Designing a minibinder against the cell wall hydrolase SleB domain-containing protein

Target sequence: MKAVLLMAALTFSFQSHATYDAKQIDCIAKNVYFESRGEGTKGMVAVAQVTKNRVNSGTFPDSYCKVVYQSNQFSWVSKRPKVDKTDVAWQTAKNIARVIYYVDLPHDPTYGALYFHSGKEKPYWTKTFKKTTKIQGHTFYKPVTKKI

Starting binder sequence: DEDSEEEVEEAQEKALIELRDLMRKNKSPAAKAEAASLALPLLGKGKVTTKELESVMAKIRKILQ

The predicted pose of the binder on its target:
Amino acid sequence: MKAVLLMAALTFSFQSHATYDAKQIDCIAKNVYFESRGEGTKGMVAVAQVTKNRVNSGTFPDSYCKVVYQSNQFSWVSKRPKVDKTDVAWQTAKNIARVIYYVDLPHDPTYGALYFHSGKEKPYWTKTFKKTTKIQGHTFYKPVTKKI
Amino acid sequence: DEDSEEEVEEAQEKALIELRDLMRKNKSPAAKAEAASLALPLLGKGKVTTKELESVMAKIRKILQ
Repeated sequence: MKAVLLMAALTFSFQSHATYDAKQIDCIAKNVYFESRGEGTKGMVAVAQVTKNRVNSGTFPDSYCKVVYQSNQFSWVSKRPKVDKTDVAWQTAKNIARVIYYVDLPHDPTYGALYFHSGKEKPYWTKTFKKTTKIQGHTFYKPVTKKI
Repeated sequence: DEDSEEEVEEAQEKALIELRDLMRKNKSPAAKAEAASLALPLLGKGKVTTKELESVMAKIRKILQ
């Protein structure tokens, strides 16, 4: 009887983790899709990597869904768009999300970026943050640690 | 169509968990970069078969063992 209860508890715990992982991956995939579906694969990977850098930063929320849905961070969120499941970019975004969730890339293509923008109009924080790289249509930045 | 979407997704998750574990054990940045270079082209494809995935993982295991 005790062994049966332990096995049931372990089974329930594994099912909860699998559901949690699938939800986190979905949050990453939507962010990659809506922020970078017009980019090539390198640009999409870079956007996904920023989401991971935020989760690991200690200065942003500590889960992918919280980072993606954080107020005023990604303009697509308030528009509540629907994914076009026939779009090849959606499948690419899902593939990238799974990779970023499970695997640390050996080289971070964004050099630790926490922010990015597209187009010529620069957000206010570009005046004080350090540009780390440009990948396709996005320019990547991180806050500067003030040295005294 | 030999693979269902569910079969491919399950195989991808298993492969990625194995890749993560291999990456954590291996101390060579060059070996890890080579393994990543084999995996990255699959990300740009809309659909990946289990056969393609198994072929790439076999190469990655040799690099990272």

All structures and effects on binding described here are computed, not measured.

1. In the starting binder, Q12 on helix 1 hydrogen-bonds to the target's N95 and R98, and K32 on helix 2 rests against the target's P106. What does Q12→I/K32→A do?

Prediction: The pair is predicted to boost binding greatly, and this variant becomes the running best. I12 only grazes N95 and R98, while A32 still meets P106. Binder L16 gains target V103, binder L40 gains target V99, and binder L43 trades packing on target I96 and V99 for a backbone hydrogen bond to N95. The helices may settle better against this largely nonpolar surface, though neither mutation can be credited alone.

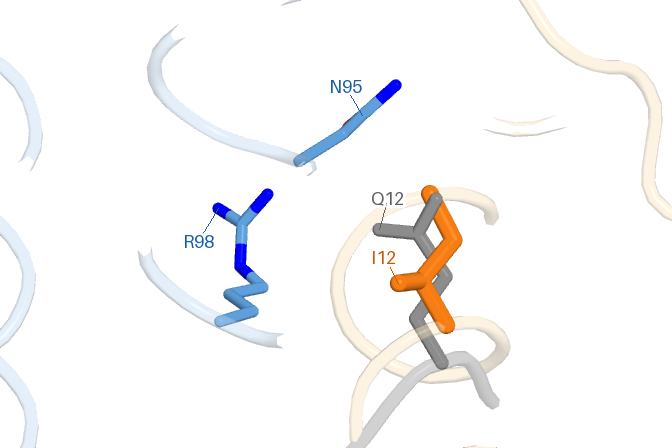
Q12→I beside target N95 and R98, with the old side chain gray, the new one orange and target residues blue. Throughout, dashed lines are the polar contacts of just the one model drawn; the discussion ignores those that don't recur across predictions.

2. Binder R20 lies against target Y102, and binder L43 holds target N95 through packing and a backbone hydrogen bond. How does R20→P/L43→K fare?

Prediction: It ranks far lower than the running best, with no reliable placement on the target. Proline probably disrupts helix 1, and lysine may bring an unwelcome charge near nonpolar residues, but their effects cannot be separated.

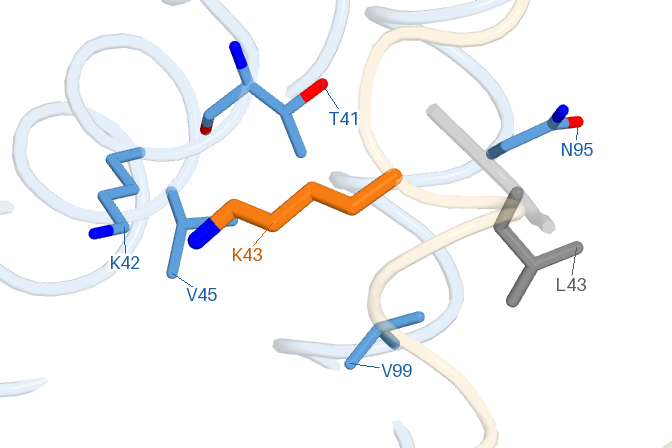
L43→K, overlaid on the earlier design's pose, with target T41, K42, V45, N95 and V99.

3. On the binder's first helix, E5 forms a salt bridge with target K94, and L19 contacts target V103. What follows from E5→Q/L19→P?

Prediction: These mutations are predicted to diminish binding sharply, and the bound arrangement becomes uncertain. Glutamine lacks the charge for a salt bridge, while proline cannot donate the backbone hydrogen bond a helix needs. Either could contribute.

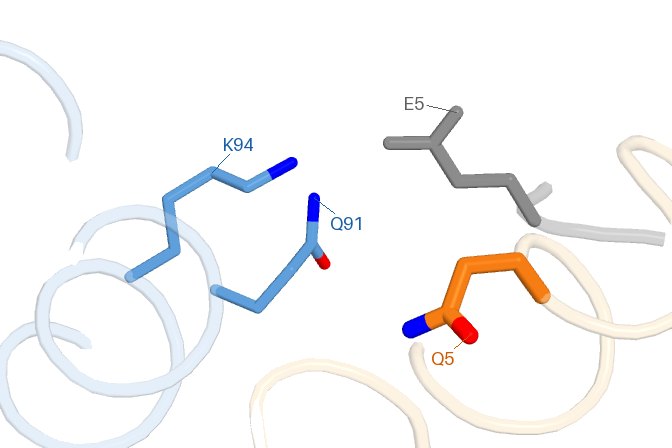
E5→Q, superimposed on the earlier design's pose, near target Q91 and K94.

4. T50, on the binder's third helix, has no lasting contact with the target. What is the effect of T50→I?

Prediction: The variant ranks much lower. I50 makes no steady contact either, yet binder L40 leaves target V99, and the backbone bonds from binder L43 and G44 to target N95 and T92 disappear. L43 picks up target I96. An indirect shift of helix 2 is possible, but contacts at position 50 do not explain the result.

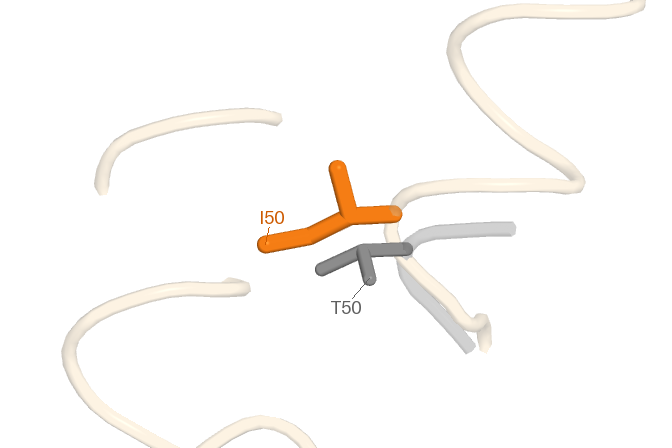
T50→I, with no target residue near enough to be drawn.

5. G46 sits in a binder loop, where its backbone hydrogen-bonds to target T92 and N95. How does G46→Y compare with the running best?

Prediction: Predicted binding falls steeply. Y46 leans on target V88, but the loop's hydrogen bonds are gone, as is the bond from binder L43 to N95. Binder L16 and L40 lose target V103 and V99, while binder M23 and L43 gain target V103 and I96. Glycine's small size and flexibility probably let the backbone approach the target in a way tyrosine cannot.

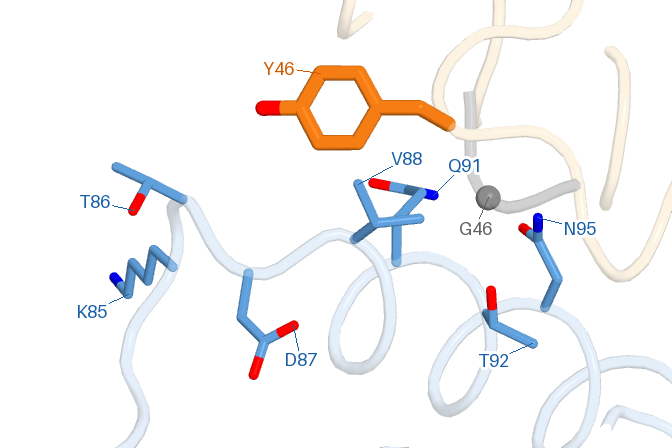
G46→Y among target residues including V88, Q91, T92 and N95.

6. Binder L16 nestles among target R98, V99, Y102 and V103, and its neighbour I17 also touches Y102. What happens with L16→F/I17→L?

Prediction: This variant ranks far lower, and no dependable complex emerges. Both positions stay hydrophobic, so shape is the likelier problem. The phenylalanine ring may fit poorly where leucine sat, although this pair does not isolate it.

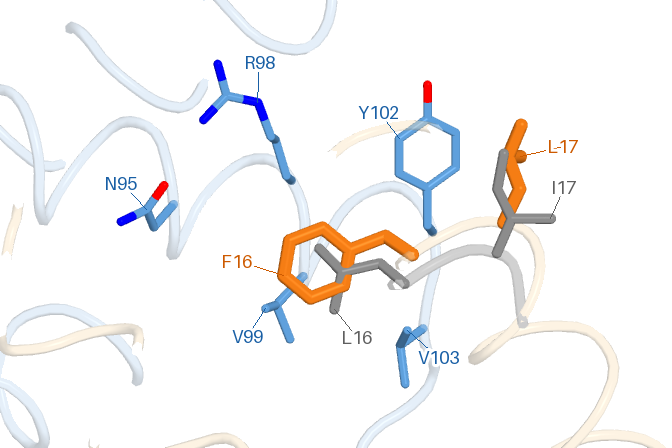
L16→F/I17→L with target N95, R98, V99, Y102 and V103.

7. Binder E5 pairs with the positive charge of target K94, while binder I17 sits against target Y102. Where does E5→H/I17→F rank?

Prediction: It ranks far below the running best. H5 finds no steady partner. F17 still contacts Y102, but binder E13 loses its hydrogen bond and packing there, and binder E9 no longer packs against target R98. The missing salt bridge, crowding by the new ring, or both may be responsible.

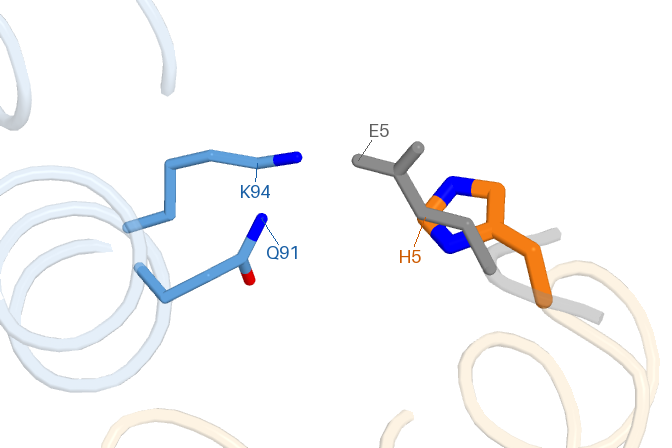
E5→H next to target Q91 and K94.

8. Binder I12 makes only glancing contact with target N95 and R98. What does I12→N do?

Prediction: The mutation is predicted to diminish binding greatly, leaving the binder without a well-defined position. Isoleucine's light contacts hardly explain so large an effect. Asparagine is polar and a poor helix former, so it may unsettle helix 1. A preference for a nonpolar residue here would also fit variant 1.

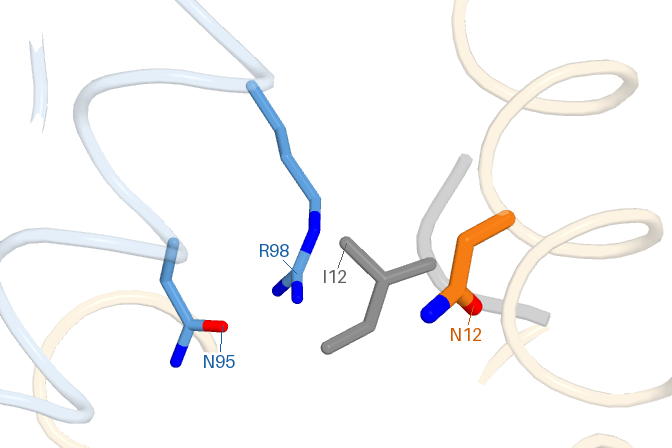
I12→N alongside target N95 and R98.

9. On the binder's second helix, A33 brushes target P106 and L40 presses against target V99. How does A33→T/L40→A fare?

Prediction: It ranks much lower. T33 still only brushes P106, and A40 loses steady contact with the target. Binder G44 and G46 lose their backbone bonds, although binder M23 gains target V103 and binder L43 gains target T41 and I96. Shortening L40 plausibly removes a hydrophobic support for helix 2, but threonine may share the blame.

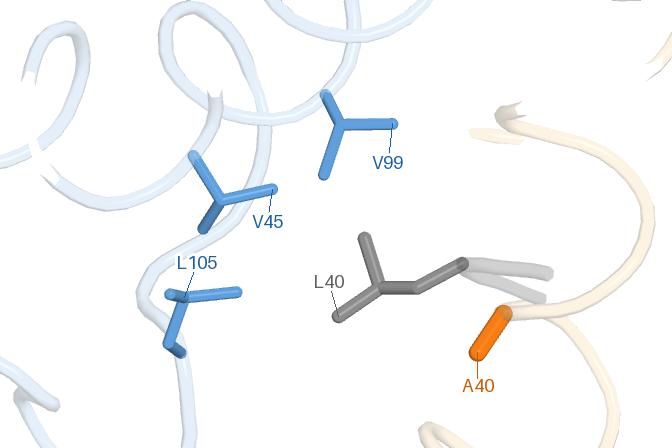
L40→A with target V45, V99 and L105.

10. Binder L16 contacts target R98, V99, Y102 and V103, and binder L43 packs and hydrogen-bonds at target N95. What is expected of L16→I/L43→D?

Prediction: A large drop in binding is predicted, and the modelled placement is unreliable. Isoleucine branches closer to the backbone than leucine and may not fit the same space, while aspartate would be costly to bury. Neither explanation is tested alone.

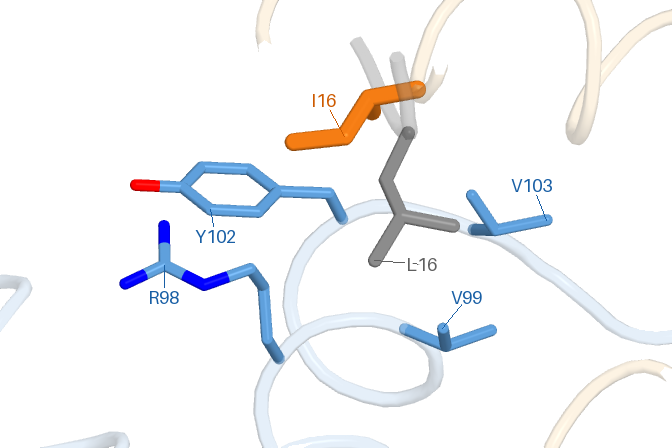
L16→I facing target R98, V99, Y102 and V103.

11. A36, on the binder's second helix, touches P106 in a target loop. How does A36→V compare?

Prediction: The mutation is predicted to boost binding, and it is carried forward into the running best. V36 keeps the P106 contact, while binder M23 now meets target V103 and binder L40 reaches target V45. A somewhat larger nonpolar side chain probably fills the space beside the proline ring more completely and helps the nearby packing.

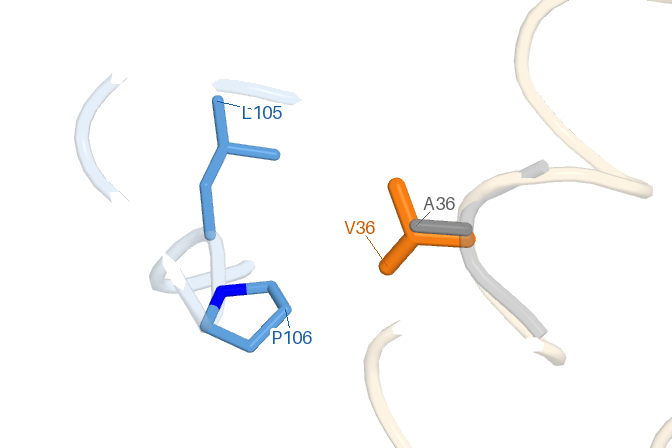
A36→V beside target L105 and P106.

12. Binder M23, on helix 1, lies against target V103. What comes of M23→R?

Prediction: The variant ranks lower than the running best. R23 hydrogen-bonds to the backbone of target D104 instead of packing on V103, which binder L16 also loses. Contact with target P106 passes from binder A32 to A33. The new polar bond apparently does not repay the lost hydrophobic packing.

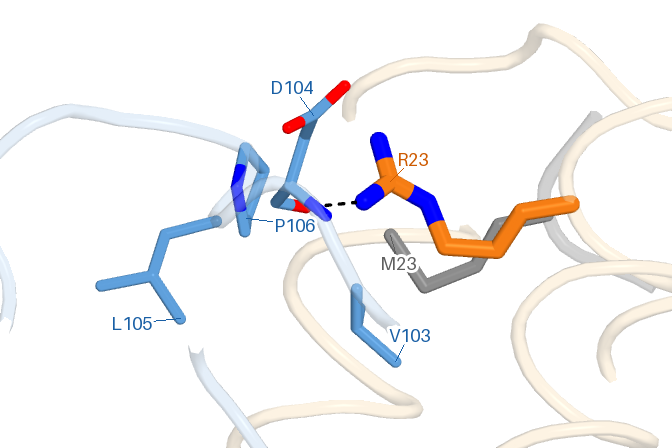
M23→R near target V103, D104, L105 and P106.

13. The long side chain of binder R20 rests on target Y102. What does R20→A do?

Prediction: Predicted binding is essentially unchanged, and the running best keeps R20. A20 only skims target Y102 and V103. This suggests that arginine's charge and packing add little, or that alanine's strong preference for helices makes up for their loss.

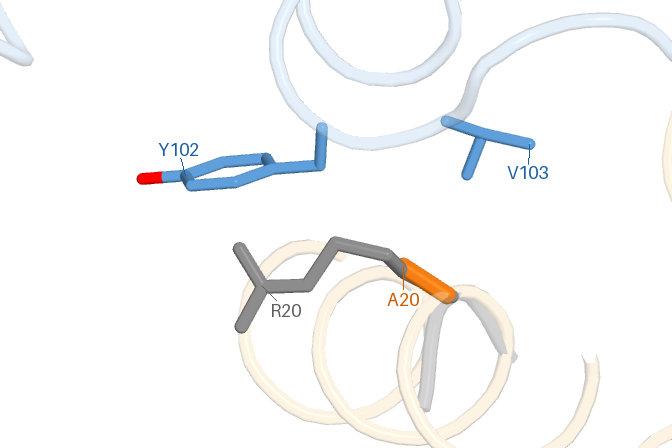
R20→A with target Y102 and V103.

14. Binder L16 spans the target patch formed by R98, V99, Y102 and V103. Where does L16→F rank as a single mutation?

Prediction: It ranks far lower. F16 retains R98, V99 and Y102 but loses V103. Binder L40 comes away from target V45 and V99, binder L43 gains target I96 and V99, and the salt bridge between binder E5 and target K94 breaks. The bulky ring seems to push the interface out of register, which could also account for variant 6.

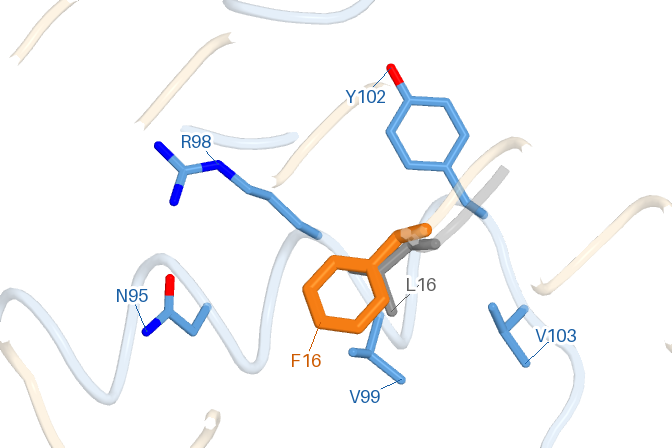
L16→F among target N95, R98, V99, Y102 and V103.

15. Binder I12 lightly touches target N95 and R98, and binder M23 contacts target V103. What happens with I12→H/M23→Y?

Prediction: Together they are predicted to diminish binding severely, and no trustworthy bound structure results. Histidine adds polarity at position 12, and tyrosine puts a rigid ring in place of flexible methionine. Variants 8 and 12 suggest both sites are sensitive, so either mutation could matter.

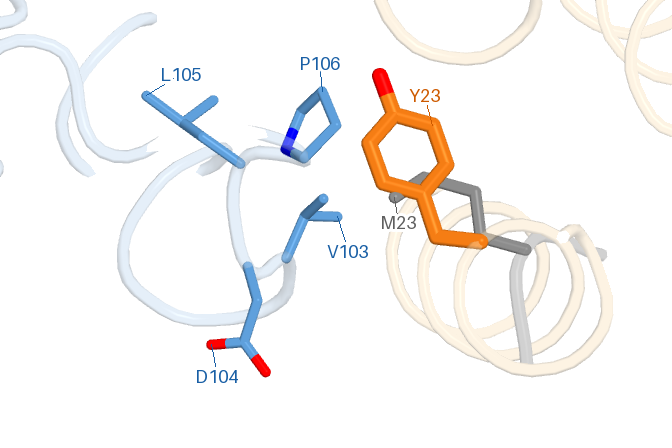
M23→Y beside target V103, D104, L105 and P106.

16. Binder R20 sits within helix 1, in contact with target Y102. How does R20→V fare?

Prediction: The variant ranks much lower, and its position on the target is unresolved. Since alanine is tolerated here, losing arginine is unlikely to be the cause. Valine branches next to the backbone and may strain the helix or crowd its neighbours. A need for regular helical geometry would also fit the proline in variant 2.

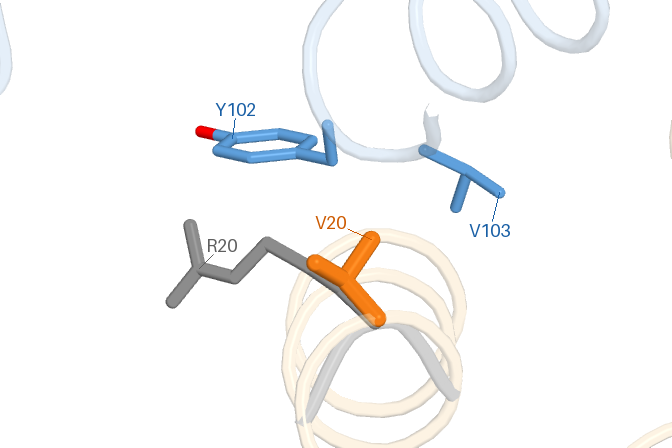
R20→V, laid over the earlier design's pose, with target Y102 and V103.

17. Binder E9 forms salt bridges with target K94 and R98 and also packs against the latter, while binder L19 touches target V103. What is the effect of E9→I/L19→M?

Prediction: The variant ranks about level with the running best and is not carried forward. I9 gives up the salt bridges but stays against R98, and M19 keeps V103. Binder E13 swaps its hydrogen bond to target Y102 for a salt bridge with R98, and binder V36 gains target L105. These new contacts may offset the losses.

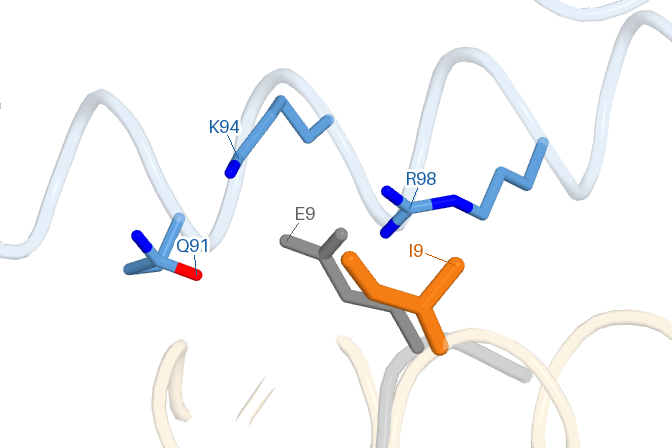
E9→I near target Q91, K94 and R98.

18. Binder L43 lies against target N95 and hydrogen-bonds to it through the backbone. What follows from L43→Y?

Prediction: Binding is predicted to stay about the same, so L43 remains. Y43 preserves both interactions with N95 and reaches target V99, which binder L40 loses. The backbone bond needs no particular side chain, and the packing appears to be redistributed rather than increased.

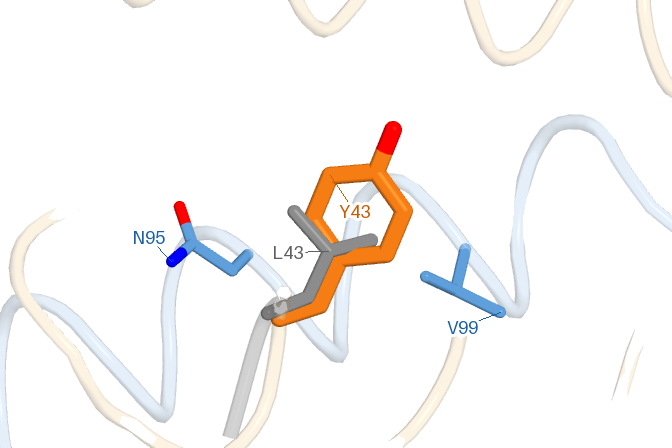
L43→Y with target N95 and V99.

The best design overall is variant 11, which carries Q12→I/K32→A/A36→V. It ranks far higher than the starting binder, and its interface is predicted with confidence.

Final binder sequence: DEDSEEEVEEAIEKALIELRDLMRKNKSPAAAAEAVSLALPLLGKGKVTTKELESVMAKIRKILQ

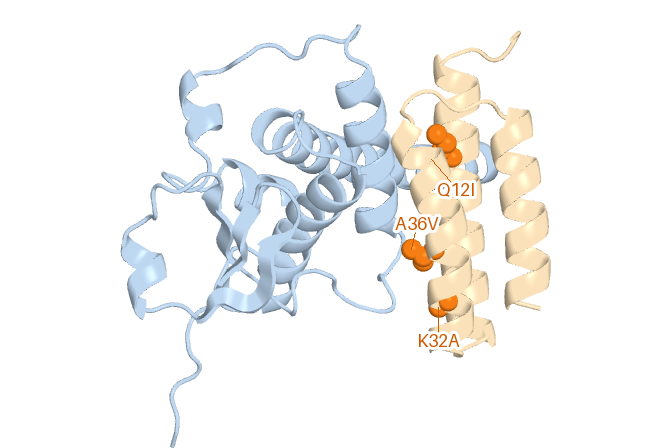
The whole final complex, with the target pale blue, the binder pale orange and side chains that differ from the start as orange spheres.

The predictions favor a binder that covers the target's V99, Y102, V103 and P106 with well-fitted nonpolar side chains. On binder helix 1, that means leucine at the central position 16, supported by I17, L19 and M23. On helix 2, valine is preferred to alanine at 36, joining A32 against target P106, while L40 covers target V45 and V99. Isoleucine is favored at binder position 12 despite its light contact.

Polar interactions border this patch. Binder E5 and E9 pair with target K94, E9 also with target R98, and binder E13 hydrogen-bonds to target Y102. The backbones of binder L43, G44 and G46 engage target T92 and N95, with glycine favored over tyrosine at 46. The binder has some predicted latitude, accepting alanine at 20, tyrosine at 43, or isoleucine at 9 together with methionine at 19.

The predictions disfavor phenylalanine at binder position 16, asparagine at 12, valine at 20, arginine at 23 and isoleucine at 50, even though that last site lies off the interface. Prolines in helix 1, charges at 43, a shortened side chain at 40 and loss of the acid at 5 also look risky, although each appears only alongside another mutation.